The target was a WSC domain-containing protein from Orbilia ellipsospora, possibly just one domain of it.

Target sequence: MKFLVTFALLLTAASAAPAAEPEPEAAPAGLEARQTCYWTWTHIGCFPNGPGGAIASTTSYASGGGSWSWCTSWCQTNAPSSTYAGINSQNYMGTSSSTCVCGTGPSNSVPWAVPASGCYLPCAYSSKTVQQCADGSCQCGGPRAYSIFQKSQVCY

Starting minibinder, 66 residues: GIEEEARDHREFNRTNREFRRLRKELKRLNRLADADPGNRELNEQFDEVYLQRQALFQQLRRLRRQ

In silico complex, binder last:
Amino acid sequence: MKFLVTFALLLTAASAAPAAEPEPEAAPAGLEARQTCYWTWTHIGCFPNGPGGAIASTTSYASGGGSWSWCTSWCQTNAPSSTYAGINSQNYMGTSSSTCVCGTGPSNSVPWAVPASGCYLPCAYSSKTVQQCADGSCQCGGPRAYSIFQKSQVCY
Amino acid sequence: GIEEEARDHREFNRTNREFRRLRKELKRLNRLADADPGNRELNEQFDEVYLQRQALFQQLRRLRRQ
Repeated sequence: MKFLVTFALLLTAASAAPAAEPEPEAAPAGLEARQTCYWTWTHIGCFPNGPGGAIASTTSYASGGGSWSWCTSWCQTNAPSSTYAGINSQNYMGTSSSTCVCGTGPSNSVPWAVPASGCYLPCAYSSKTVQQCADGSCQCGGPRAYSIFQKSQVCY
Repeated sequence: GIEEEARDHREFNRTNREFRRLRKELKRLNRLADADPGNRELNEQFDEVYLQRQALFQQLRRLRRQ
């Protein structure tokens, strides 16, 4: 169907405003295609703690969880208006916890991302060592830094 | 034997003392870094000592298992 120009142009905020503005069509929108949307989380970096924290406008937080996917899922469920999640593990000597924060963006008081080496902590309950997480692959922050994730809505 | 156990106990105690010393140093460095945000050298010093303390923590776990 040549005139089925993208249900995507219709209303998804994430994809609704490409710089191109070709107006489609009067094609029948009555066909049964429903927009199916889901959330994805993208790691955006390792951010140092700053005064007031690594994420601005923090409205919710949790402690005691596990991995970065626990944190992003927790924020999605418990703070659905937050578009950012940050995690910092405190995996230390018989005590395992992570701090998960949800908010509206990286703090303006932390204008630079720490290289991946700053986010070298293993996640809570992980058996990995700091050496195994040194490349930043564990994505559970550092002792003075958060691994931060941004969610986006994908529709099709 | 008994001598081996006594040697392991001494090694644990030395390692534990150094671990505690590094914990105190981390508290000091943390306060300094909080008071001077963006001081890259203080944050690097903190990370270095943190990694040393974590290595000693793993050693203490091994020695306790023995």

The site lay mostly in target loops, where Y92, M93, W112, V114, Y120, L121 and P143 offered aromatic and nonpolar surface and R144 a positive charge. Target helices supplied A116, S117, V130 and A134. The binder approached with two helices, the second making most of the contacts. All structures and effects on binding here are computed estimates, not measurements.

## Variant 1: positions 23, 46 and 57

The first changes were R23→L, F46→I and F57→M. Binder R23 had no lasting contact, F46 lay against target P143 and R144, and F57 against target M93. The predicted result was a large loss of binding, with no reliable placement on the target. Losing the aromatic rings may have weakened the packing, but no change was tested alone. The starting sequence remained the working design.

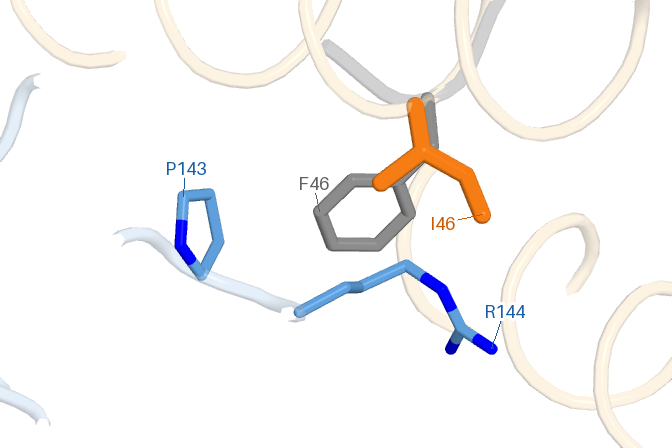
F46→I near target P143 and R144, overlaid on the earlier pose, with the old side chain gray, the new one orange and target residues blue. Here and below, any dashes link polar atoms that lie close in one sampled model; the description keeps to bonds found in a majority of the models.

## Variant 2: position 33

A33→Q lengthened a first-helix residue that only grazed target R144. Compared with the working design, it was predicted to reduce affinity sharply, and no credible complex emerged. Glutamine may have crowded the space where binder N30 and D34 held that arginine.

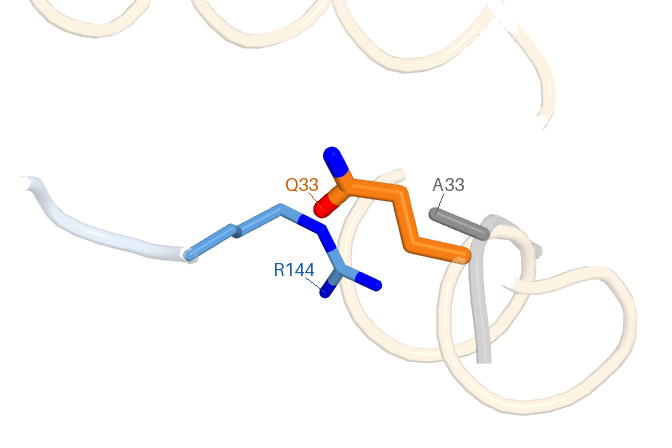
A33→Q beside target R144, overlaid on the earlier pose.

## Variant 3: positions 43, 46 and 57

Next came N43→Q, F46→L and F57→L. Binder N43 hydrogen-bonded to target R144, while the phenylalanines covered target P143, R144 and M93. When these changes were modelled, the complex was strongly destabilized and its geometry uncertain. Leucine keeps phenylalanine's hydrophobicity but lacks its flat face, which may have mattered, as might the longer amide at 43.

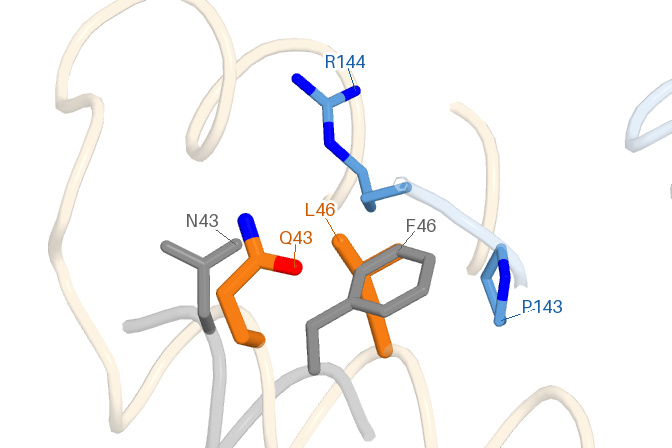
F46→L and N43→Q with target P143 and R144.

## Variant 4: positions 19, 33 and 34

F19→V, A33→Y and D34→Y altered the first helix. Binder F19 rested on target M93, A33 brushed target R144, and D34 formed a salt bridge with it. This variant was predicted to bind far worse, and could not be placed with confidence. Trading a charge pair for two bulky rings was a plausible cause, though valine also offered less surface to M93.

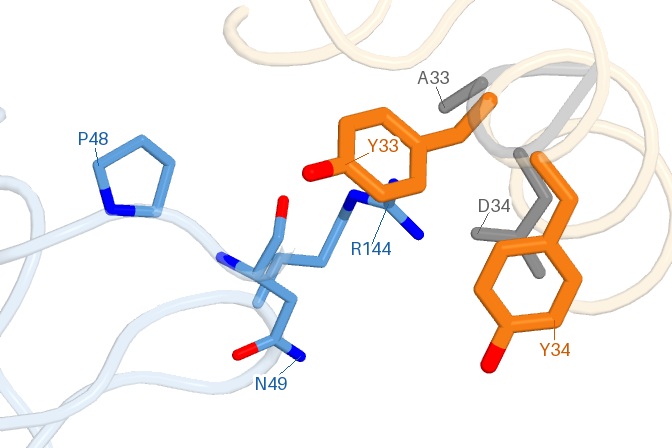
D34→Y and A33→Y near target P48, N49 and R144, overlaid on the earlier pose.

## Variant 5: positions 53 and 58

R53→Q replaced a residue lying against target Y92, and Q58→E one with no regular partner. In the model, the variant seemed about as strong a binder as the working design. Binder Q53 kept the packing and added a hydrogen bond to Y92, while E58 stayed free and Q54 lost touch with target V130. Gain and loss may have cancelled, and neither change was kept.

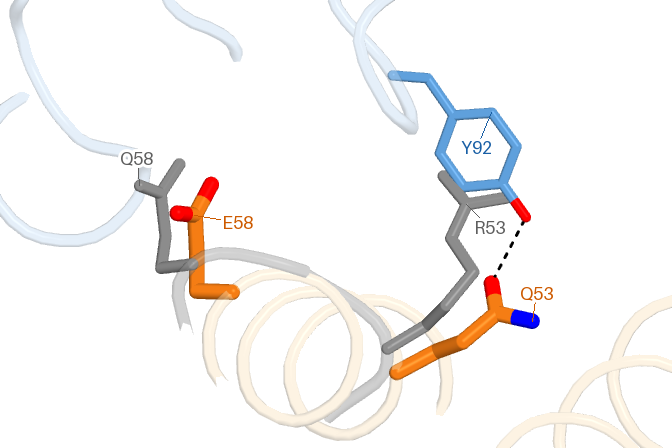
R53→Q and Q58→E with target Y92.

## Variant 6: position 33

A33→T put a small, branched side chain at the binder's glancing contact with target R144. Against the working design, computed binding came out far worse, with no dependable pose. Since glutamine had fared similarly, the position seemed short of room. Threonine also suits a helix less well than alanine.

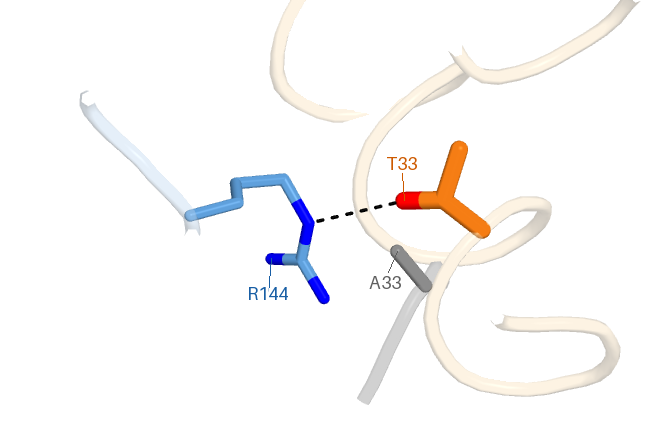
A33→T beside target R144.

## Variant 7: positions 15, 30 and 58

This variant combined T15→I, N30→D and Q58→E. Of the old residues, only N30 engaged the target steadily, through a hydrogen bond to R144. The predicted result was an improvement in binding. Binder D30 now formed a salt bridge with R144, E58 skimmed target T129 and Q131, and I15 remained uninvolved. Adding negative charge without adding length was the likeliest explanation, although it was not isolated. All three changes entered the working design.

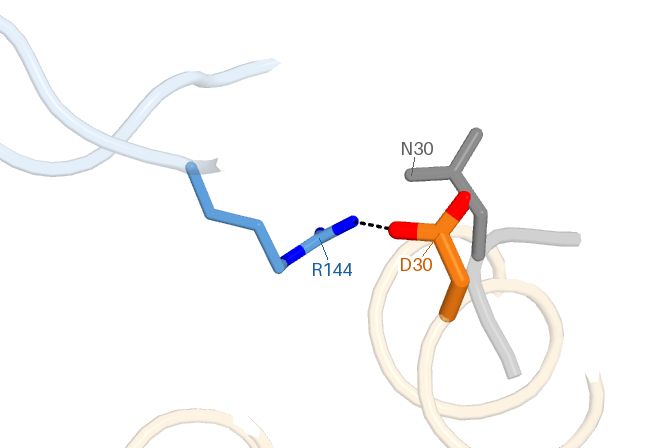
N30→D with target R144.

## Variant 8: positions 30, 34 and 58

D30→E and D34→L altered both binder aspartates paired with target R144, and E58→Q reverted the residue skimming target T129 and Q131. Together they were predicted to reduce affinity, and the binding mode became unclear. Leucine cannot form a salt bridge, and the longer glutamate may have misplaced the remaining charge.

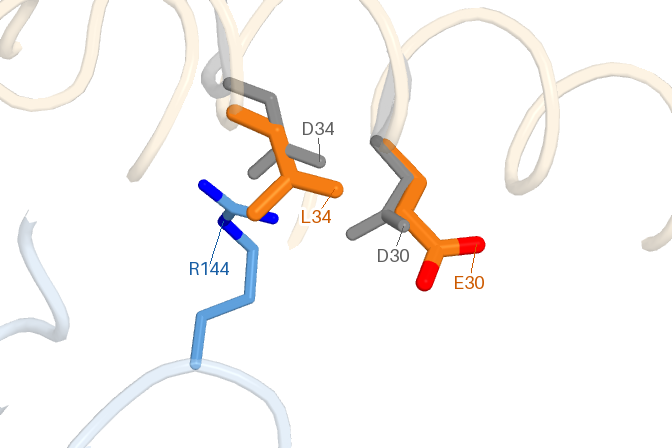
D30→E and D34→L around target R144, overlaid on the earlier pose.

## Variant 9: position 47

D47→K reversed the charge of a residue that packed against and hydrogen-bonded to target Y120. When it was modelled, the complex was stabilized. Binder K47 still lay along Y120 but now hydrogen-bonded to the backbone of target A116 and A134. Binder N43 left target R144 for W112 and the S117 backbone, and binder P37 lost contact with target P51.

Lysine probably suited the spot because its hydrocarbon stem could cover the ring while its amine reached backbone carbonyls, to which aspartate cannot donate. The change was carried forward.

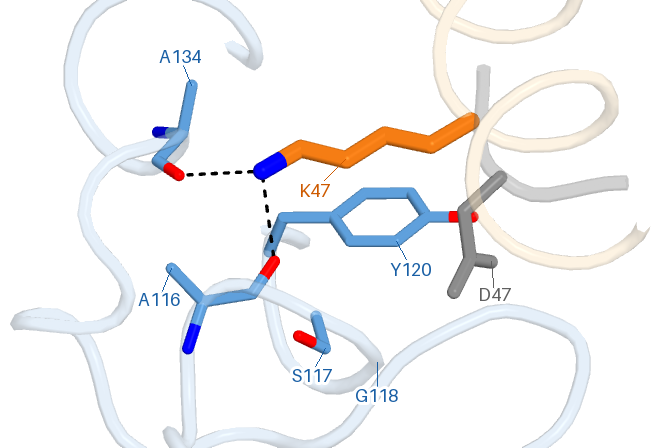
D47→K among target A116, S117, G118, Y120 and A134.

## Variant 10: positions 33, 51 and 55

A33→Q returned with L51→A and A55→D. Binder L51 packed against target V130 and made a backbone hydrogen bond with target Q131, while A33 and A55 grazed target R144 and Q131 respectively. The variant was expected to bind much more weakly, as modelling yielded no trustworthy complex. A33→Q had been damaging alone, so little could be inferred about its companions.

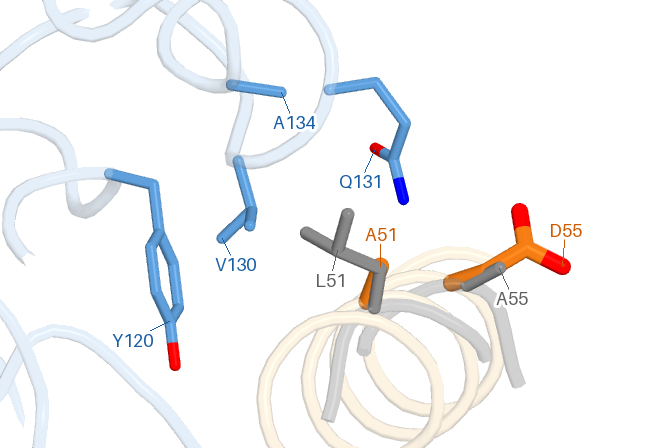
L51→A and A55→D near target Y120, V130, Q131 and A134, overlaid on the earlier pose.

## Variant 11: positions 46, 47 and 50

F46→Y, K47→M and Y50→Q changed the middle of the second helix. Binder F46 covered target P143 and R144, K47 bonded to the target backbone beside Y120, and Y50 nestled against target Y120, L121 and P143. The modelled variant appeared a far weaker binder, without a settled position. Methionine lacked lysine's amine and glutamine lacked tyrosine's ring, and either loss, or the added hydroxyl at 46, could have contributed.

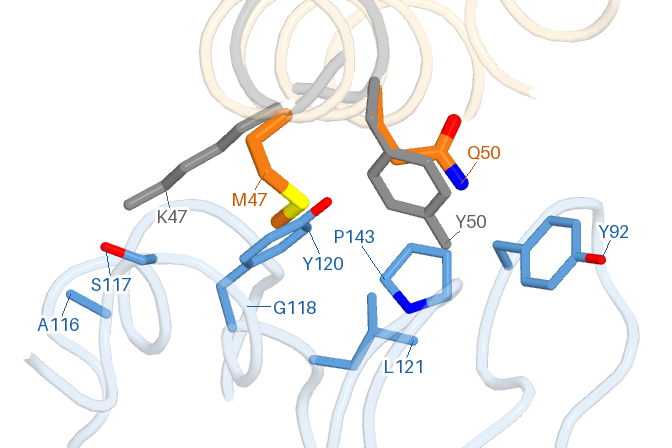
K47→M and Y50→Q near target Y92, Y120, L121 and P143, overlaid on the earlier pose.

## Variant 12: positions 44, 47 and 50

The changes were E44→A, K47→Y and Y50→I. Binder E44 lightly touched target S117, K47 reached the backbone of target A116 and A134, and Y50 met target Y120, L121 and P143. Computed binding was worse than for the working design.

Binder I50 kept those partners and added target Y92. Y47 packed against target Y120 and V130, with a backbone hydrogen bond to Y120, while A44 made no steady contact. Further contacts formed elsewhere, but binder F57 left target M93. The new packing apparently did not make up for that and the loss of lysine's bonds.

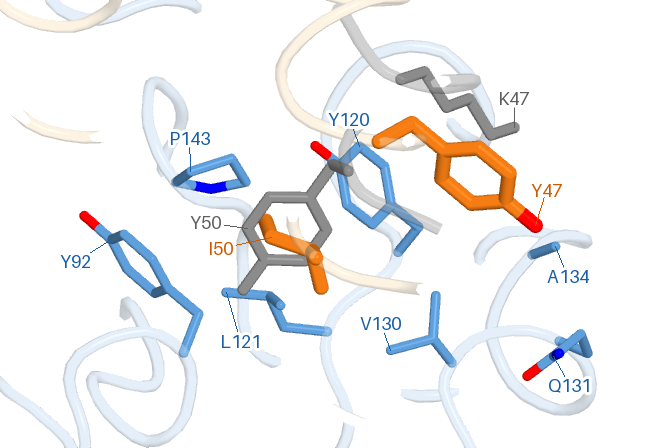
Y50→I and K47→Y among target Y92, Y120, L121, V130 and P143.

## Variant 13: position 50

Y50→R alone replaced the binder ring resting on target Y120, L121 and P143. The predicted result was a severe loss of binding, with no convincing fit. This largely nonpolar patch probably accommodated a charged group poorly, particularly with target R144 nearby.

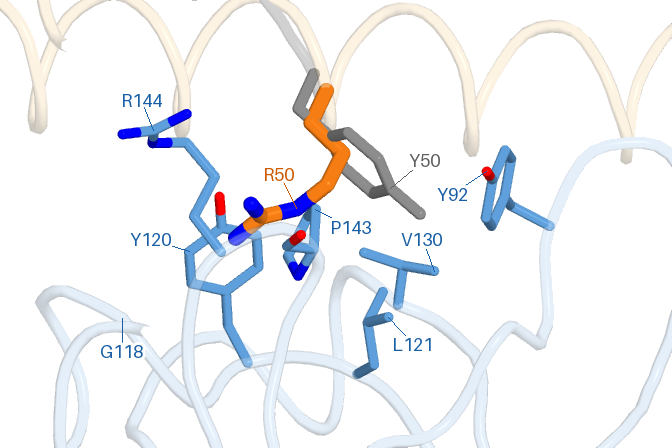
Y50→R near target Y120, L121, P143 and R144, overlaid on the earlier pose.

## Variant 14: positions 43 and 46

N43→D and F46→K introduced opposite charges. Binder N43 touched target W112 and bonded to the S117 backbone, and F46 lay on target P143 and R144. The pair was predicted to lower affinity greatly, leaving the pose unresolved. Lysine may have repelled R144, while aspartate could not donate a hydrogen bond as asparagine can.

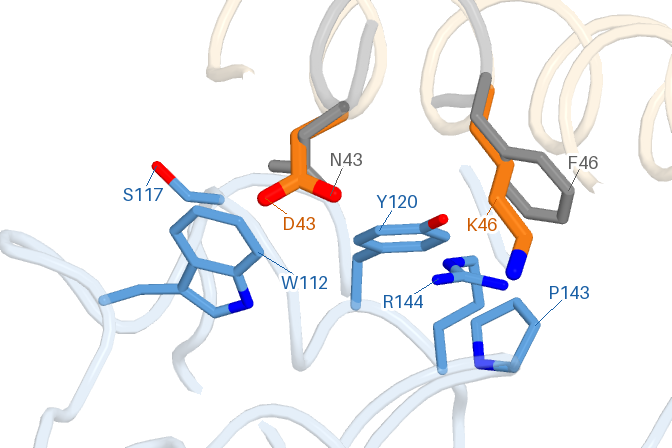
F46→K and N43→D near target W112, S117, P143 and R144, overlaid on the earlier pose.

## Variant 15: positions 34 and 43

D34→E lengthened an acid paired with target R144, and N43→K replaced the residue beside target W112 and S117. On modelling, the complex was badly destabilized and lost its defined arrangement. The salt bridge may have needed aspartate's shorter reach, or lysine may have been too large for position 43.

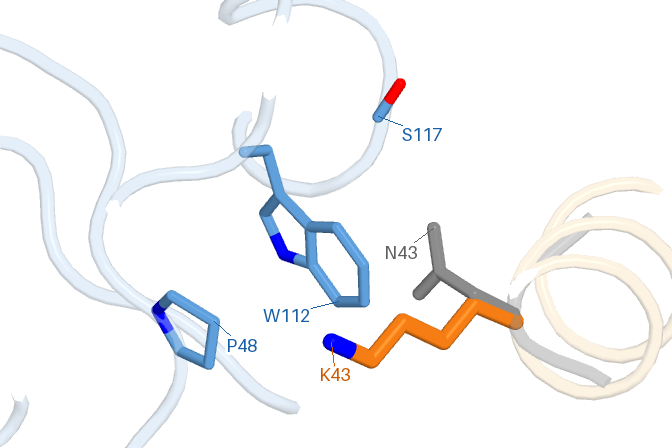
N43→K near target P48, W112 and S117, overlaid on the earlier pose.

## Variant 16: positions 44, 47 and 61

E44→D, K47→H and R61→E came together. Binder E44 brushed target S117, K47 bonded to the target backbone at A116 and A134, and R61 had no stable partner. The variant was predicted to bind less well than the working design. Binder H47 still packed against target Y120 but made neither backbone bond, D44 and E61 held no contacts, and Q54 slipped off target V130. Histidine likely lacked lysine's reach.

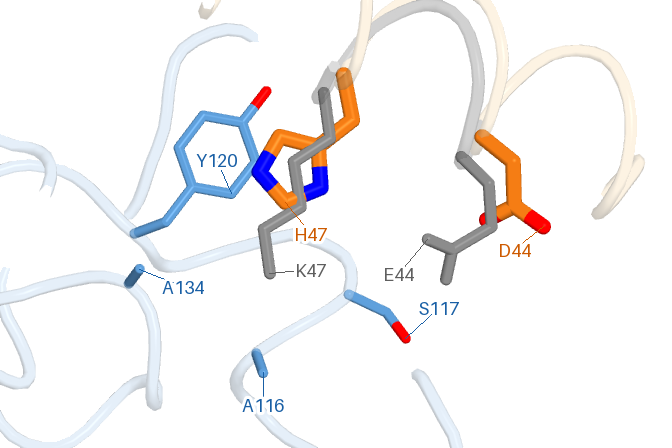
K47→H and E44→D with target A116, S117, Y120 and A134.

## Variant 17: positions 30, 38 and 50

Here the changes were D30→Y, G38→K and Y50→L. Binder D30 paired with target R144, loop residue G38 grazed target W112, and Y50 occupied the patch around target L121. The model suggested a much weaker binder and could not position it reliably. A lost salt bridge, a less flexible loop and a smaller side chain at 50 were all possible causes.

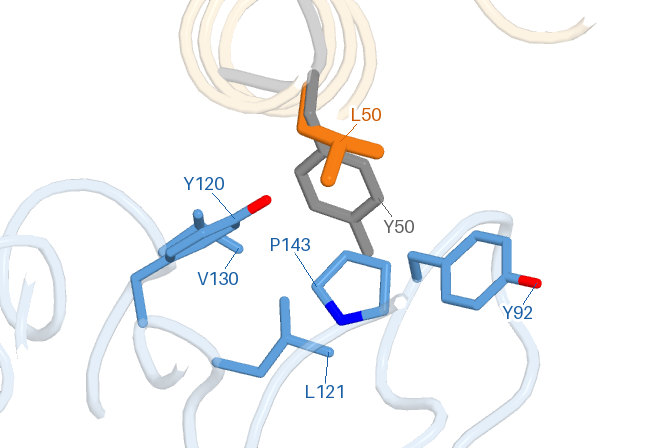
Y50→L near target Y92, Y120, L121, V130 and P143, overlaid on the earlier pose.

## Variant 18: positions 47, 53 and 55

K47→Y was combined with R53→I and A55→R. Binder K47 linked target A116 and A134, R53 lay against target Y92, and A55 just reached target Q131. Computed binding fell far below that of the working design, and no clear complex formed. Tyrosine at 47 had permitted a pose in variant 12, so the accompanying changes probably contributed.

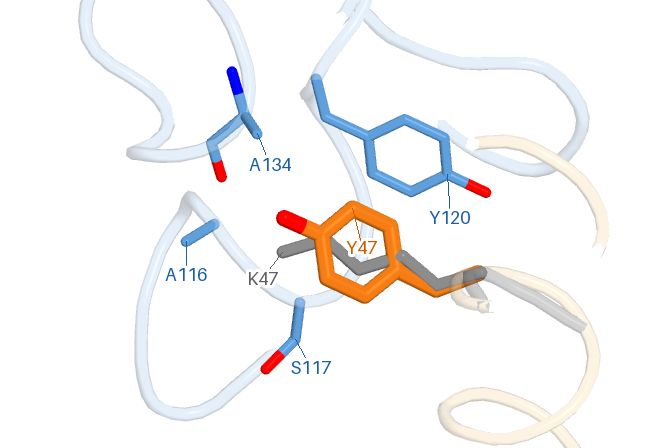
K47→Y near target A116, S117, Y120 and A134, overlaid on the earlier pose.

## Variant 19: positions 43 and 54

N43→A shortened the residue touching target W112 and the S117 backbone, and Q54→I replaced one lying against target Y92 and V130. The predicted result was stronger binding.

Binder A43 gave up the hydrogen bond but stayed against W112, while I54 kept glutamine's partners and added target M93. Binder R40 gained packing with target V114 and a hydrogen bond to S117, and E44 settled against S117, although Y50 left target Y120. Isoleucine plausibly matched its nonpolar surroundings better, and alanine may have let the helix sit closer, but their effects were not separated. Both changes were kept.

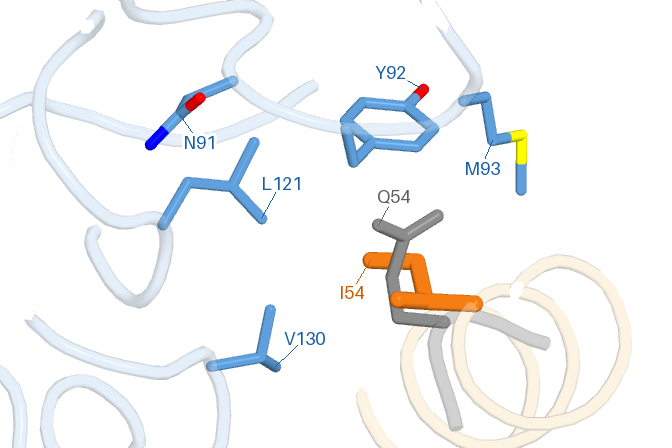
Q54→I among target N91, Y92, M93, L121 and V130.

## What the predictions favor

Variant 19 was the best design overall, predicted to bind far better than the start and with a confidently modelled interface. It carried T15→I, N30→D, N43→A, D47→K, Q54→I and Q58→E.

Final sequence: GIEEEARDHREFNRINREFRRLRKELKRLDRLADADPGNRELAEQFKEVYLQRIALFEQLRRLRRQ

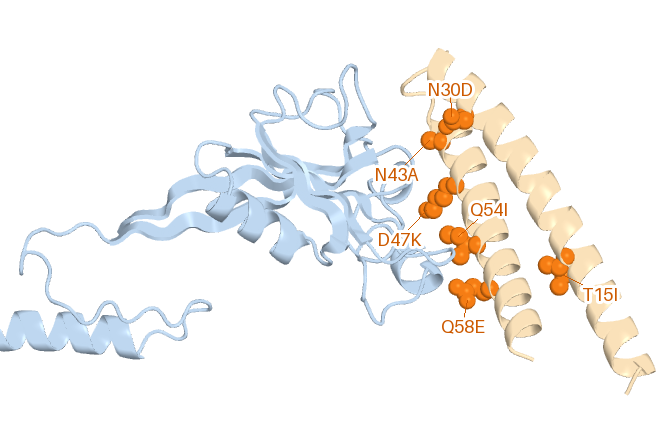
The final complex, with the target pale blue, the binder pale orange and side chains differing from the start as orange spheres.

The predictions favored short acids at binder positions 30 and 34 to pair with target R144, and alanine beside them at 33. At 47 they favored lysine, which could lie along target Y120 and reach the backbone of A116 and A134.

Nonpolar packing carried much of the rest. Binder F46 covered target P143 and R144, Y50 met target L121 and P143, and L51 met target Y120. Binder I54 spanned target Y92, M93 and V130, with F19, R53 and F57 also against M93. At the edge, a small A43 sat on target W112, while binder R40 and E44 hydrogen-bonded to target S117.

The clearest things to avoid, each tested alone, were glutamine or threonine at 33 and arginine at 50. On the weaker evidence of combined changes, the predictions also discouraged replacing F46, Y50 or K47, lengthening or removing the aspartates, and putting a long or charged side chain at 43.